# Nanobody mutations against the toxin RelE

Target, the addiction module toxin RelE from Atopobiaceae: MAYDVTYTEPAELDKERIVAYLVLEKQSRQAAERFLADVDHVVENLANMPKTYSAVTDGRAAEAGYRKAGFSSYVALYRVLDKTVEIDRIFHAKQDYARLL

Starting nanobody: QLQLVESGGGLVQAGGSMRLSCAASGTISLDTMGWHRQAPGKQRELVARIGNVIIYYDDSVKGRFTISRDNTKNTVYLQMNSLKVEDTAVYYCAAVSYRNYGGRRGVFAYWGQGTQVTVSS

Predicted structure:
């Protein structure tokens, strides 16, 4: 049975911010469309195999049960809840994601 | 085809206020709209952006500029208060639309032609 994959409001904002940056500031429609396609692929994987990506191992994020799905230059932080996967943040892989929570 | 038309630019004294408007032609839903600016000899930089939920301001304009949006008119506004000489730039309206076609998600960016803002001391 597939899980329902949802976004928190901060995760939706992160996605909007990344798309706008790629298409408006980097002037790359291709990069923005690839980012969205990669996110869709991660969402599909999470719906079918919610624990396929690594658990976060350090600090408060680990205690809260966060997992991280890396794709291209980005990371989605998510949790597996009762029949639901919740994506809480999406950010560039070079950022300290522990500080973004 | 969607076009963005800026208005409201001009000359203003330092300390003054100015309001920019940007109207989008057509009925296409725009997911984000915003303002960028380019001062002479500098790179274009993001000033403010408004999406469905988020509002972003560059640190240099926080507390002085306010972005707002009238979705019924597909129009975005930038209220600029306490203007400084360093705010002098060409201000460009920008927008992003997500569209599905052919079973794919397309991302489309639109730019206006720009409106000059000049702040004199």
């Amino acid at each position: 049975m597939a899980y329902d994959v949802t976004y928190t409001e901060p995760a939706e904002l992160d996605k909007e911010r990344i798309v706008a940056y790629l298409v408006l500031e980097k002037q790359s429609r291709q990069a923005a469309e690839r980012f969205l396609a990669d996110v869709d692929h991660v969402v599909e994987n999470l719906a079918n195999m919610p624990k396929t990506y690594s658990a976060v191992t350090d600090g408060r994020a680990a205690e809260a049960g966060y997992r991280k799905a890396g794709f291209s230059s980005y990371v989605a932080l998510y949790r597996v809840l009762d029949k639901t996967v919740e994506i809480d943040r999406i950010f560039h892989a070079k950022q300290d994601y522990a500080r973004l929570l | 085809q969607l076009q963005l038309v800026e208005s409201g630019g001009g000359l203003v004294q330092a300390g003054g206020s100015m309001r920019l408007s940007c109207a989008a032609s057509g009925t296409i839903s725009l997911d984000t709209m915003g303002w960028h600016r380019q001062a002479p000899g500098k790179q274009r930089e993001l000033v403010a952006r408004i999406g469905n939920v988020i509002i972003y301001y560059d640190d240099s304009v926080k507390g002085r500029f306010t972005i707002s949006r009238d979705n019924t008119k597909n129009t975005v506004y930038l209220q600029m208060n306490s203007l400084k000489v360093e705010d002098t730039a060409v201000y460009y309206c920008a927008a992003v639309s997500y569209r599905n076609y052919g079973g794919r998600r397309g991302v489309f960016a639109y730019w206006g032609q720009g409106t000059q803002v000049t702040v004199s001391s």

The site is helical, with a hydrophobic patch of target Val19, Ala20, Val23, Leu24 and Leu36 flanked by charged residues. The nanobody's CDR3 covers most of it, while CDR2 reaches target Leu13. Numbering is sequential along each chain, not by an antibody scheme, and every mutation is in the nanobody.

All structures and binding changes here are computed, not measured. Each round is compared with the reference, the best design so far.

## Tyr101→Phe

Problem: Tyr101 in CDR3 grazes target Arg29. Does removing its hydroxyl matter?

Solution: The variant scores level with the reference and is not kept. Phe101 makes no lasting contact, and the hydroxyl appears dispensable.

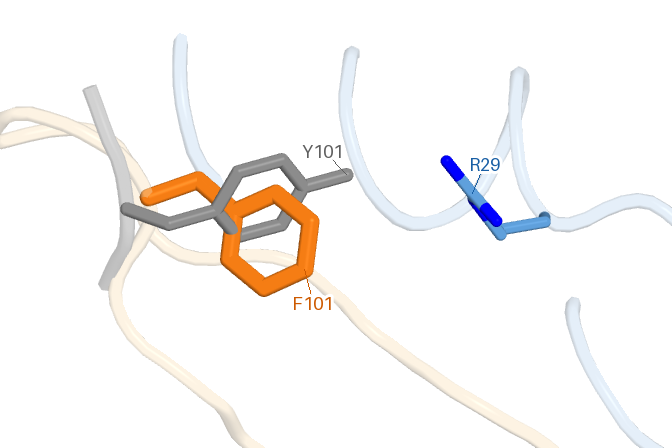
Tyr101→Phe near target Arg29, with the old side chain gray, the new one orange and target residues blue. Only one of the repeated predictions is pictured each time, with dashes for its possible hydrogen bonds; a bond that most other predictions lack is treated as absent in the text.

## Thr32→Arg + Ile54→Leu

Problem: Thr32 in CDR1 brushes target Glu16, and Ile54 in CDR2 rests on target Leu13. How do arginine and leucine fare?

Solution: The pair scores far below the reference. No reliable complex emerges, so contacts cannot apportion the blame.

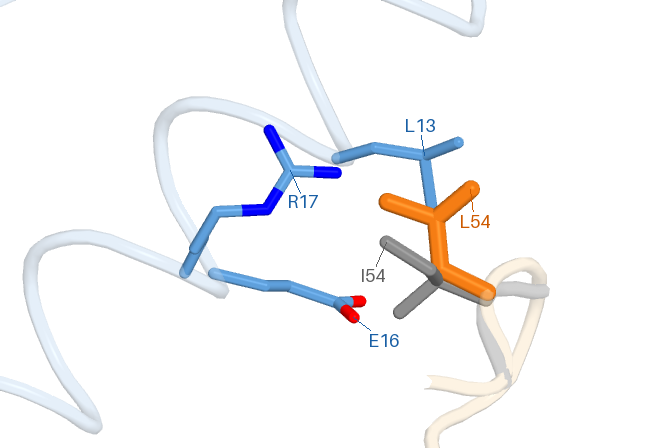
Ile54→Leu, overlaid on the reference pose, with target Leu13, Glu16 and Arg17.

## Thr32→Lys

Problem: Thr32 lies just within reach of target Glu16. What does lysine do here?

Solution: It is predicted to diminish binding sharply, leaving no dependable pose. Despite the nearby acid, there may be no room for a long, positive side chain, which would also fit the arginine result.

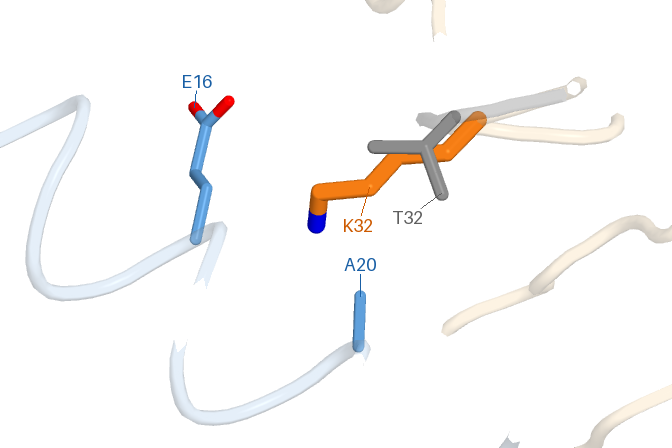
Thr32→Lys with target Glu16 and Ala20.

## Val96→Trp

Problem: Val96 in CDR3 sits against target Val23 and Leu24. What happens with a much larger hydrophobic residue?

Solution: The variant is a far poorer predicted binder, with no settled placement. The indole is probably too bulky for this central position.

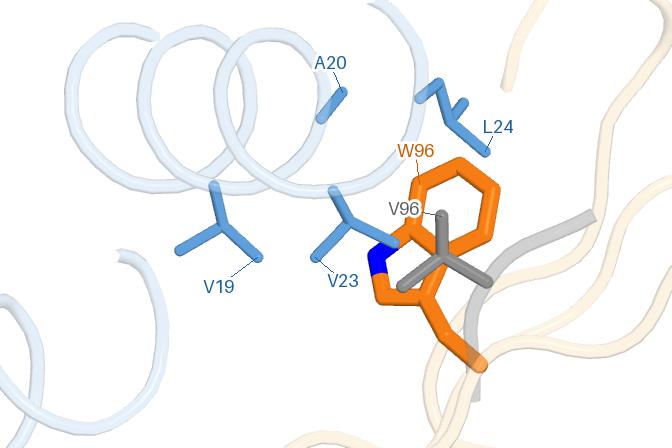
Val96→Trp with target Val19, Ala20, Val23 and Leu24.

## Val107→Tyr

Problem: Val107 in CDR3 touches target Val23, Ala32 and Glu33, and its backbone hydrogen-bonds to that glutamate. How does tyrosine compare?

Solution: It is expected to hurt badly, and the binding geometry becomes uncertain. A large ring likely overfills the space that valine occupies.

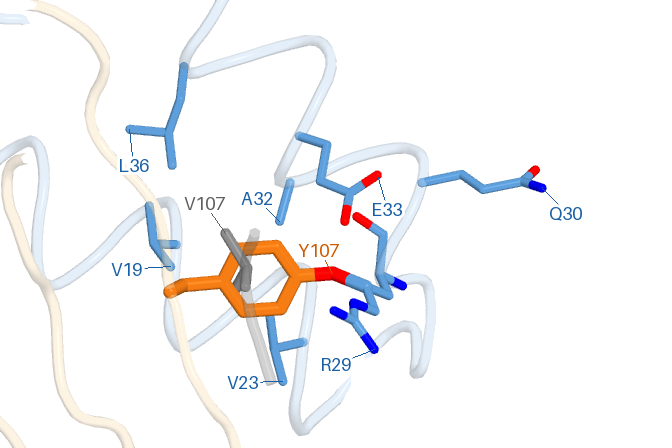
Val107→Tyr with target Val23, Ala32, Glu33 and their neighbours.

## Ile54→Leu + Tyr56→Asp

Problem: In CDR2, Ile54 touches target Leu13, while Tyr56 has no consistent partner. What do leucine and aspartate change?

Solution: The pair scores above the reference, and both are carried forward. Leu54 contacts target Glu9, Glu12 and Leu13, and Asp56 forms a salt bridge with target Arg17. That charge pairing is a plausible cause, though this round isolates neither mutation.

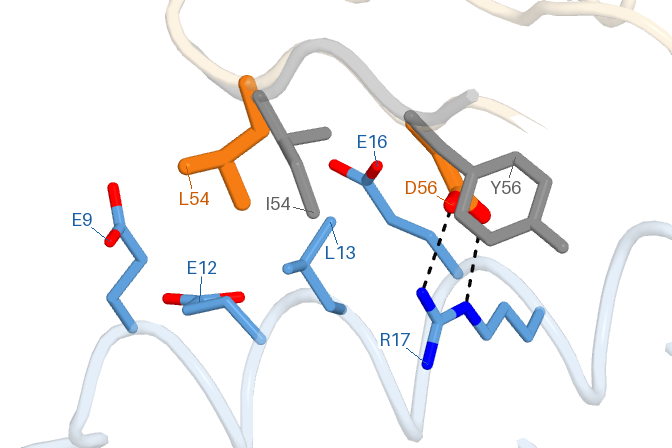
Ile54→Leu + Tyr56→Asp, with the old binder overlaid on the new pose, near target Glu9, Glu12, Leu13 and Arg17.

## Arg105→His

Problem: In the new reference, Arg105 in CDR3 forms a salt bridge with target Asp40. What follows if histidine replaces it?

Solution: Histidine is predicted to boost binding and joins the reference. It hydrogen-bonds to target Asp40 and lies against target Leu36 and Ala37. The compact ring seems to combine polar bonding with closer packing.

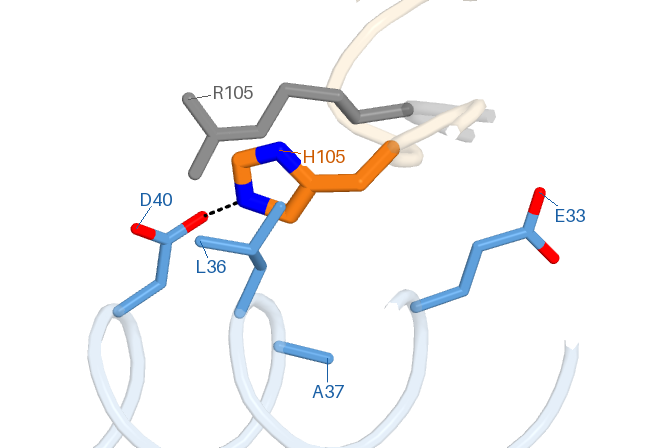
Arg105→His with target Glu33, Leu36, Ala37 and Asp40.

## His105→Phe

Problem: His105 contacts target Leu36 and Ala37 and hydrogen-bonds to target Asp40. How does a nonpolar ring compare?

Solution: It scores below the reference. Phe105 keeps the packing but cannot make the hydrogen bond, suggesting that histidine's polar nitrogens matter.

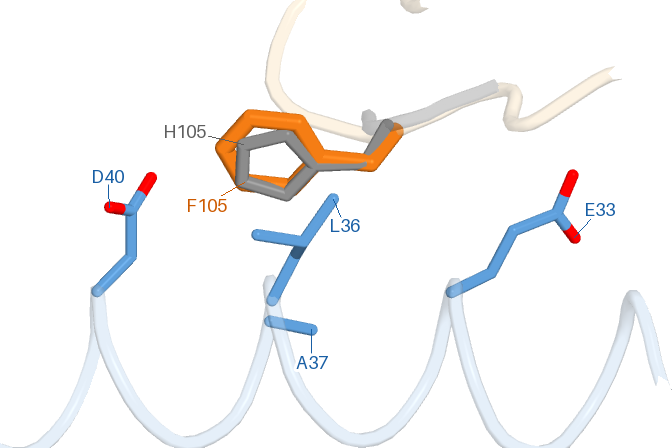
His105→Phe with target Glu33, Leu36, Ala37 and Asp40.

## Leu54→Ile + His105→Arg

Problem: Leu54 now touches target Leu13, Glu16 and Arg17, with a backbone hydrogen bond to the glutamate, while His105 bonds to target Asp40. What if both revert?

Solution: The result is a poorer predicted binder. Ile54 loses target Glu16, and Arg105 loses target Asp40 while approaching the like-charged target Lys15. Either could contribute, though the earlier comparison at 105 implicates arginine.

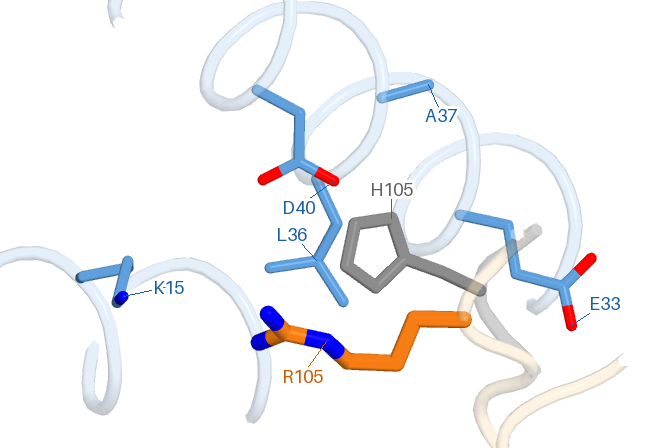
His105→Arg with target Lys15, Leu36 and Asp40.

## Leu54→His + Phe108→Met

Problem: Leu54 spans target Leu13, Glu16 and Arg17, and Phe108 in CDR3 leans on target Arg29. What do histidine and methionine do?

Solution: Predicted binding is about the same, so the reference stays. His54 keeps only target Leu13, and Met108 still meets target Arg29. Both positions seem to allow some variation.

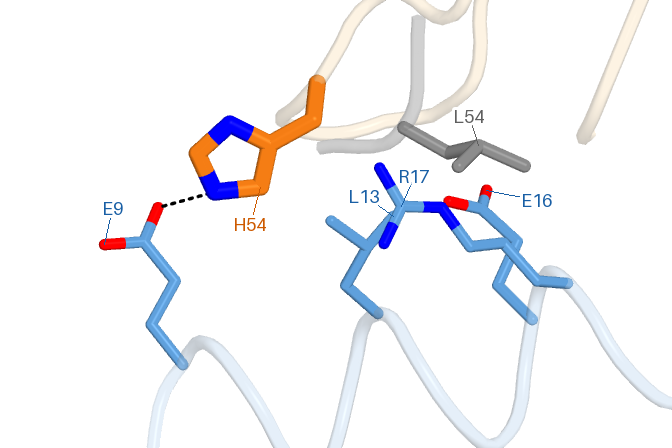
Leu54→His with target Glu9, Leu13, Glu16 and Arg17.

## Val96→Ile

Problem: Val96 contacts target Val23 and Leu24. What difference does one more carbon make?

Solution: It is expected to help, and Ile96 is carried forward. Isoleucine keeps both contacts and adds target Ala20. It probably fills a small gap that could not hold tryptophan.

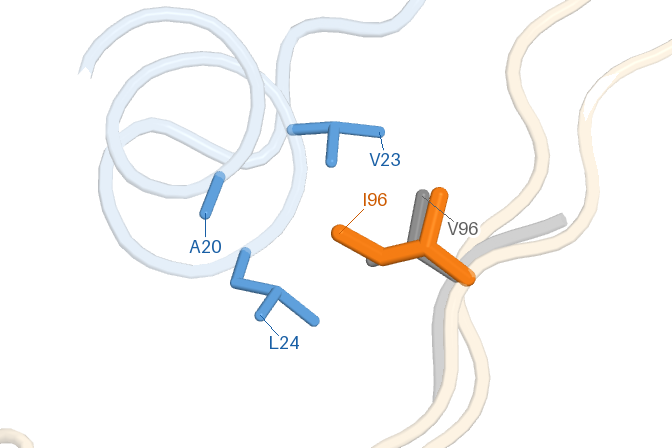
Val96→Ile with target Ala20, Val23 and Leu24.

## Val107→Lys

Problem: Val107 lies among target Val23, Ala32 and Glu33. How does a positive side chain fare here?

Solution: Lysine scores far below the reference and gives no trustworthy pose. As with tyrosine, the likely problem is a snug, largely nonpolar space, where burying a charge would add a further cost.

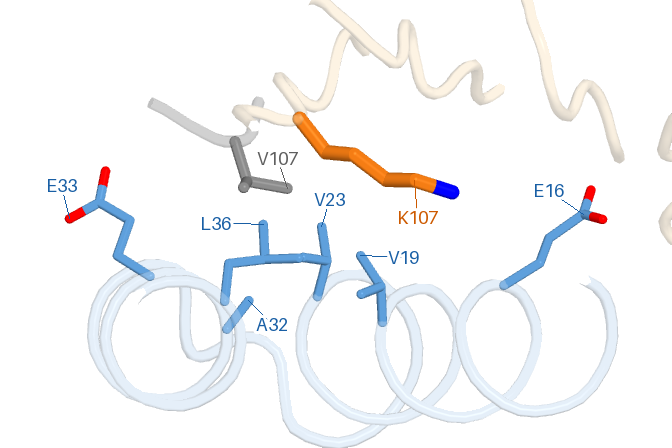
Val107→Lys with target Val23, Ala32, Glu33 and Leu36.

## Ala109→Asp

Problem: Ala109 in CDR3 rests on target Val23 and Leu24. What is the effect of aspartate?

Solution: It is predicted to diminish binding greatly, and the nanobody cannot be placed reliably. A carboxylate against these hydrophobic residues would probably shed water without gaining a partner.

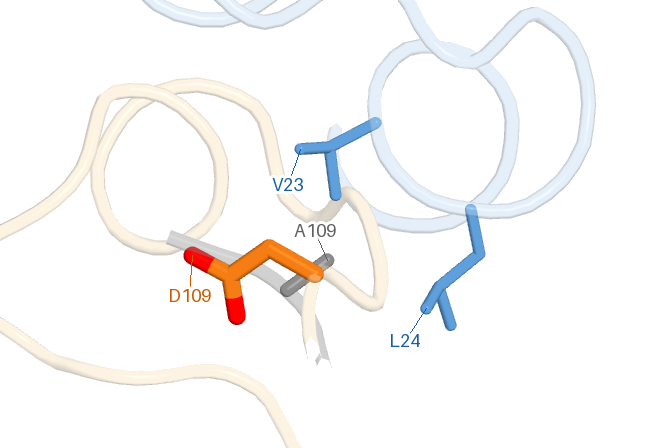
Ala109→Asp, overlaid on the reference pose, with target Val23 and Leu24.

## His105→Arg + Ala109→Asp

Problem: His105 bonds to target Asp40, and Ala109 touches target Val23 and Leu24. What happens when they take opposite charges?

Solution: This is a far poorer predicted binder, again without a credible complex. Asp109 alone does similar damage, so it probably suffices to explain the loss.

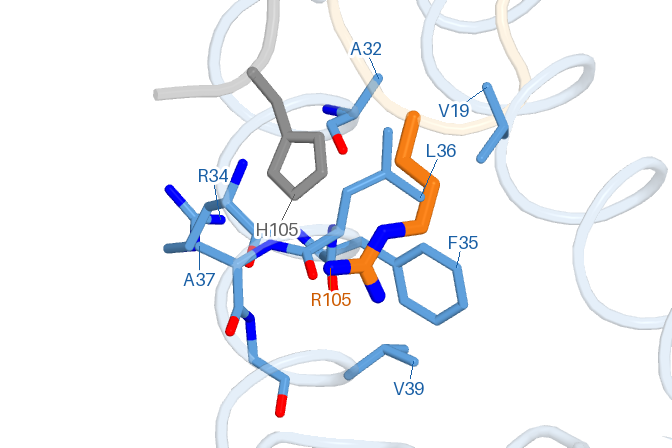
His105→Arg, overlaid on the reference pose, with target Leu36, Ala37 and nearby residues.

## Asp56→Tyr + Ala109→Ser

Problem: Asp56 touches target Leu13 and pairs with target Arg17, while Ala109 meets target Val23 and Leu24. How do two hydroxyl-bearing residues compare?

Solution: Together they score far below the reference. Tyr56 has no stable contact, Ser109 only skims the target, and binder Phe108 leaves target Arg29. The lost salt bridge and the looser packing may both count.

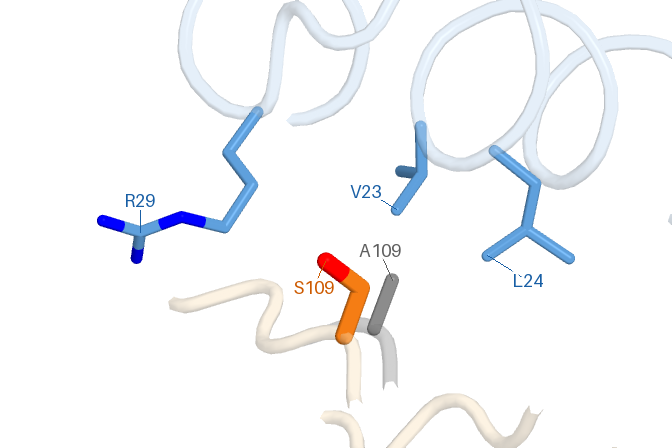
Ala109→Ser with target Val23, Leu24 and Arg29.

## Asp56→Arg

Problem: Asp56 forms a salt bridge with target Arg17. What does arginine do in its place?

Solution: The mutation is expected to hurt severely, and no convincing pose remains. Repulsion likely replaces attraction, consistent with a preference for an acid here.

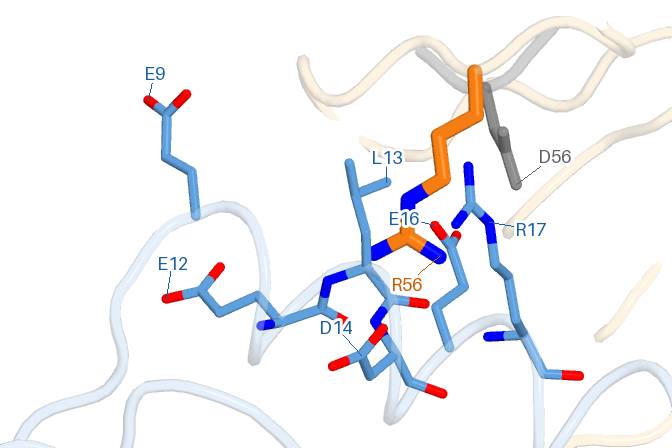
Asp56→Arg, overlaid on the reference pose, with target Leu13, Glu16 and Arg17.

## Leu54→His + Ile55→Tyr

Problem: Leu54 currently touches target Glu12 and Leu13, while its CDR2 neighbour Ile55 has no regular partner. What do two rings change?

Solution: The variant scores about level and is set aside. His54 contacts target Glu9, Glu12 and Leu13, and Tyr55 only grazes that leucine. Histidine apparently covers much the same surface as leucine.

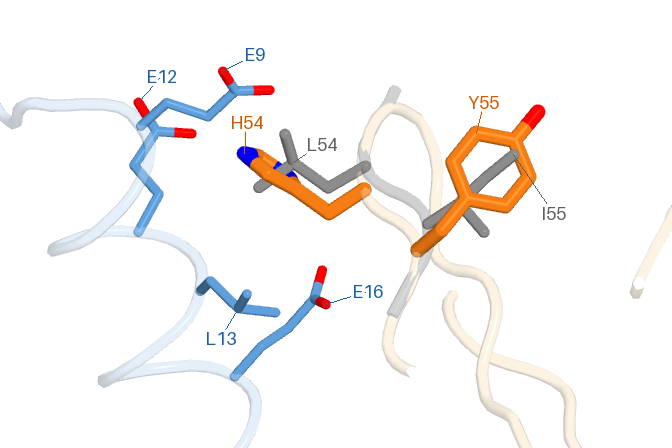
Leu54→His + Ile55→Tyr with target Glu9, Glu12, Leu13 and Glu16.

## Ile55→Tyr

Problem: Ile55 makes no sustained contact with the target. What does tyrosine do alone?

Solution: Predicted binding hardly moves, and the reference stands. Tyr55 just brushes target Arg17, so this position seems peripheral. Contacts shift elsewhere, including a new salt bridge from binder Arg49 to target Glu25, without net benefit.

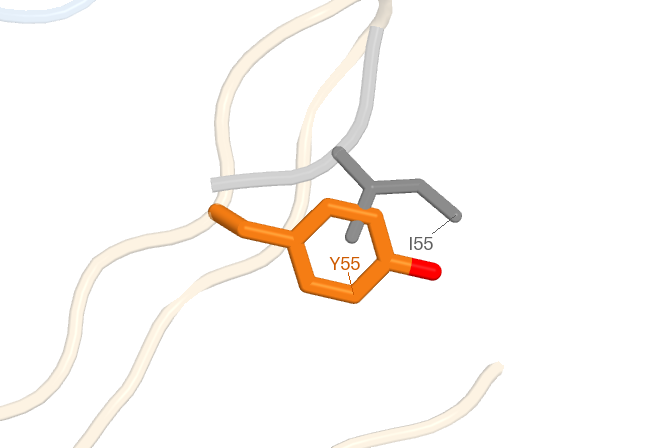
Ile55→Tyr, with no target residue close enough to be drawn.

## Leu54→Phe + Gly106→Lys

Problem: Leu54 rests on target Glu12 and Leu13, and Gly106 in CDR3 lightly meets target Glu33. How do phenylalanine and lysine fare?

Solution: The pair scores below the reference. Phe54 touches target Leu13 and Glu16, and Lys106 forms a salt bridge with target Glu33. However, binder Asp56, Val107 and Phe108 each lose some packing, which may outweigh the new bridge. Neither mutation is tested alone.

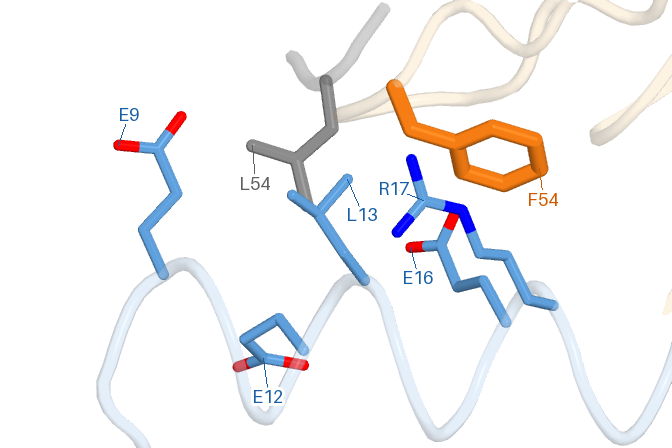
Leu54→Phe with target Glu12, Leu13, Glu16 and their neighbours.

## Ile54→Leu + Tyr56→Asp + Val96→Ile + Arg105→His

The best design carries these four mutations and is a far better predicted binder than the start, with a confidently modelled interface.

Its sequence: QLQLVESGGGLVQAGGSMRLSCAASGTISLDTMGWHRQAPGKQRELVARIGNVLIDYDDSVKGRFTISRDNTKNTVYLQMNSLKVEDTAVYYCAAISYRNYGGRHGVFAYWGQGTQVTVSS

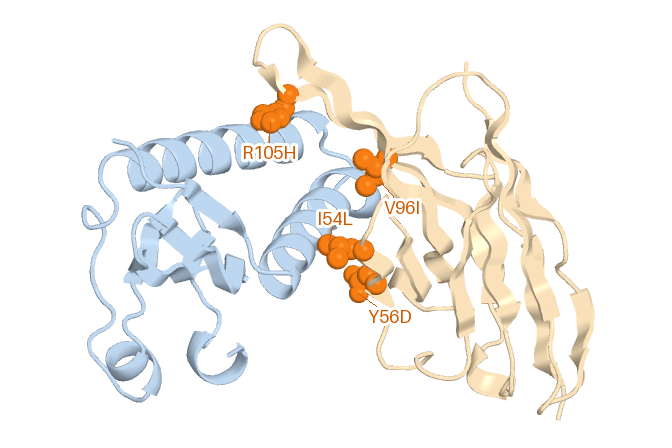
The final complex, with the target pale blue, the binder pale orange and side chains that differ from the start as orange spheres.

## What does this target want from a binder?

The predictions favor closely fitted hydrophobic residues around target Val23 and Leu24: isoleucine at binder position 96, valine at 107 and alanine at 109. Binder Ala94, Tyr98 and Trp111 complete the cover of the hydrophobic patch, though they are never varied.

On the flanks, they favor matched polar partners: Asp56 for target Arg17, and His105, which both packs against the helix and hydrogen-bonds to target Asp40. Binder positions 54, 55, 101 and 108 appear more tolerant.

They argue against large rings at binder positions 96 and 107, lysine at 107, aspartate at 109, and long, positive side chains at 32 or 56. A nearby opposite charge is not enough to justify a mutation, because the side chain must also fit.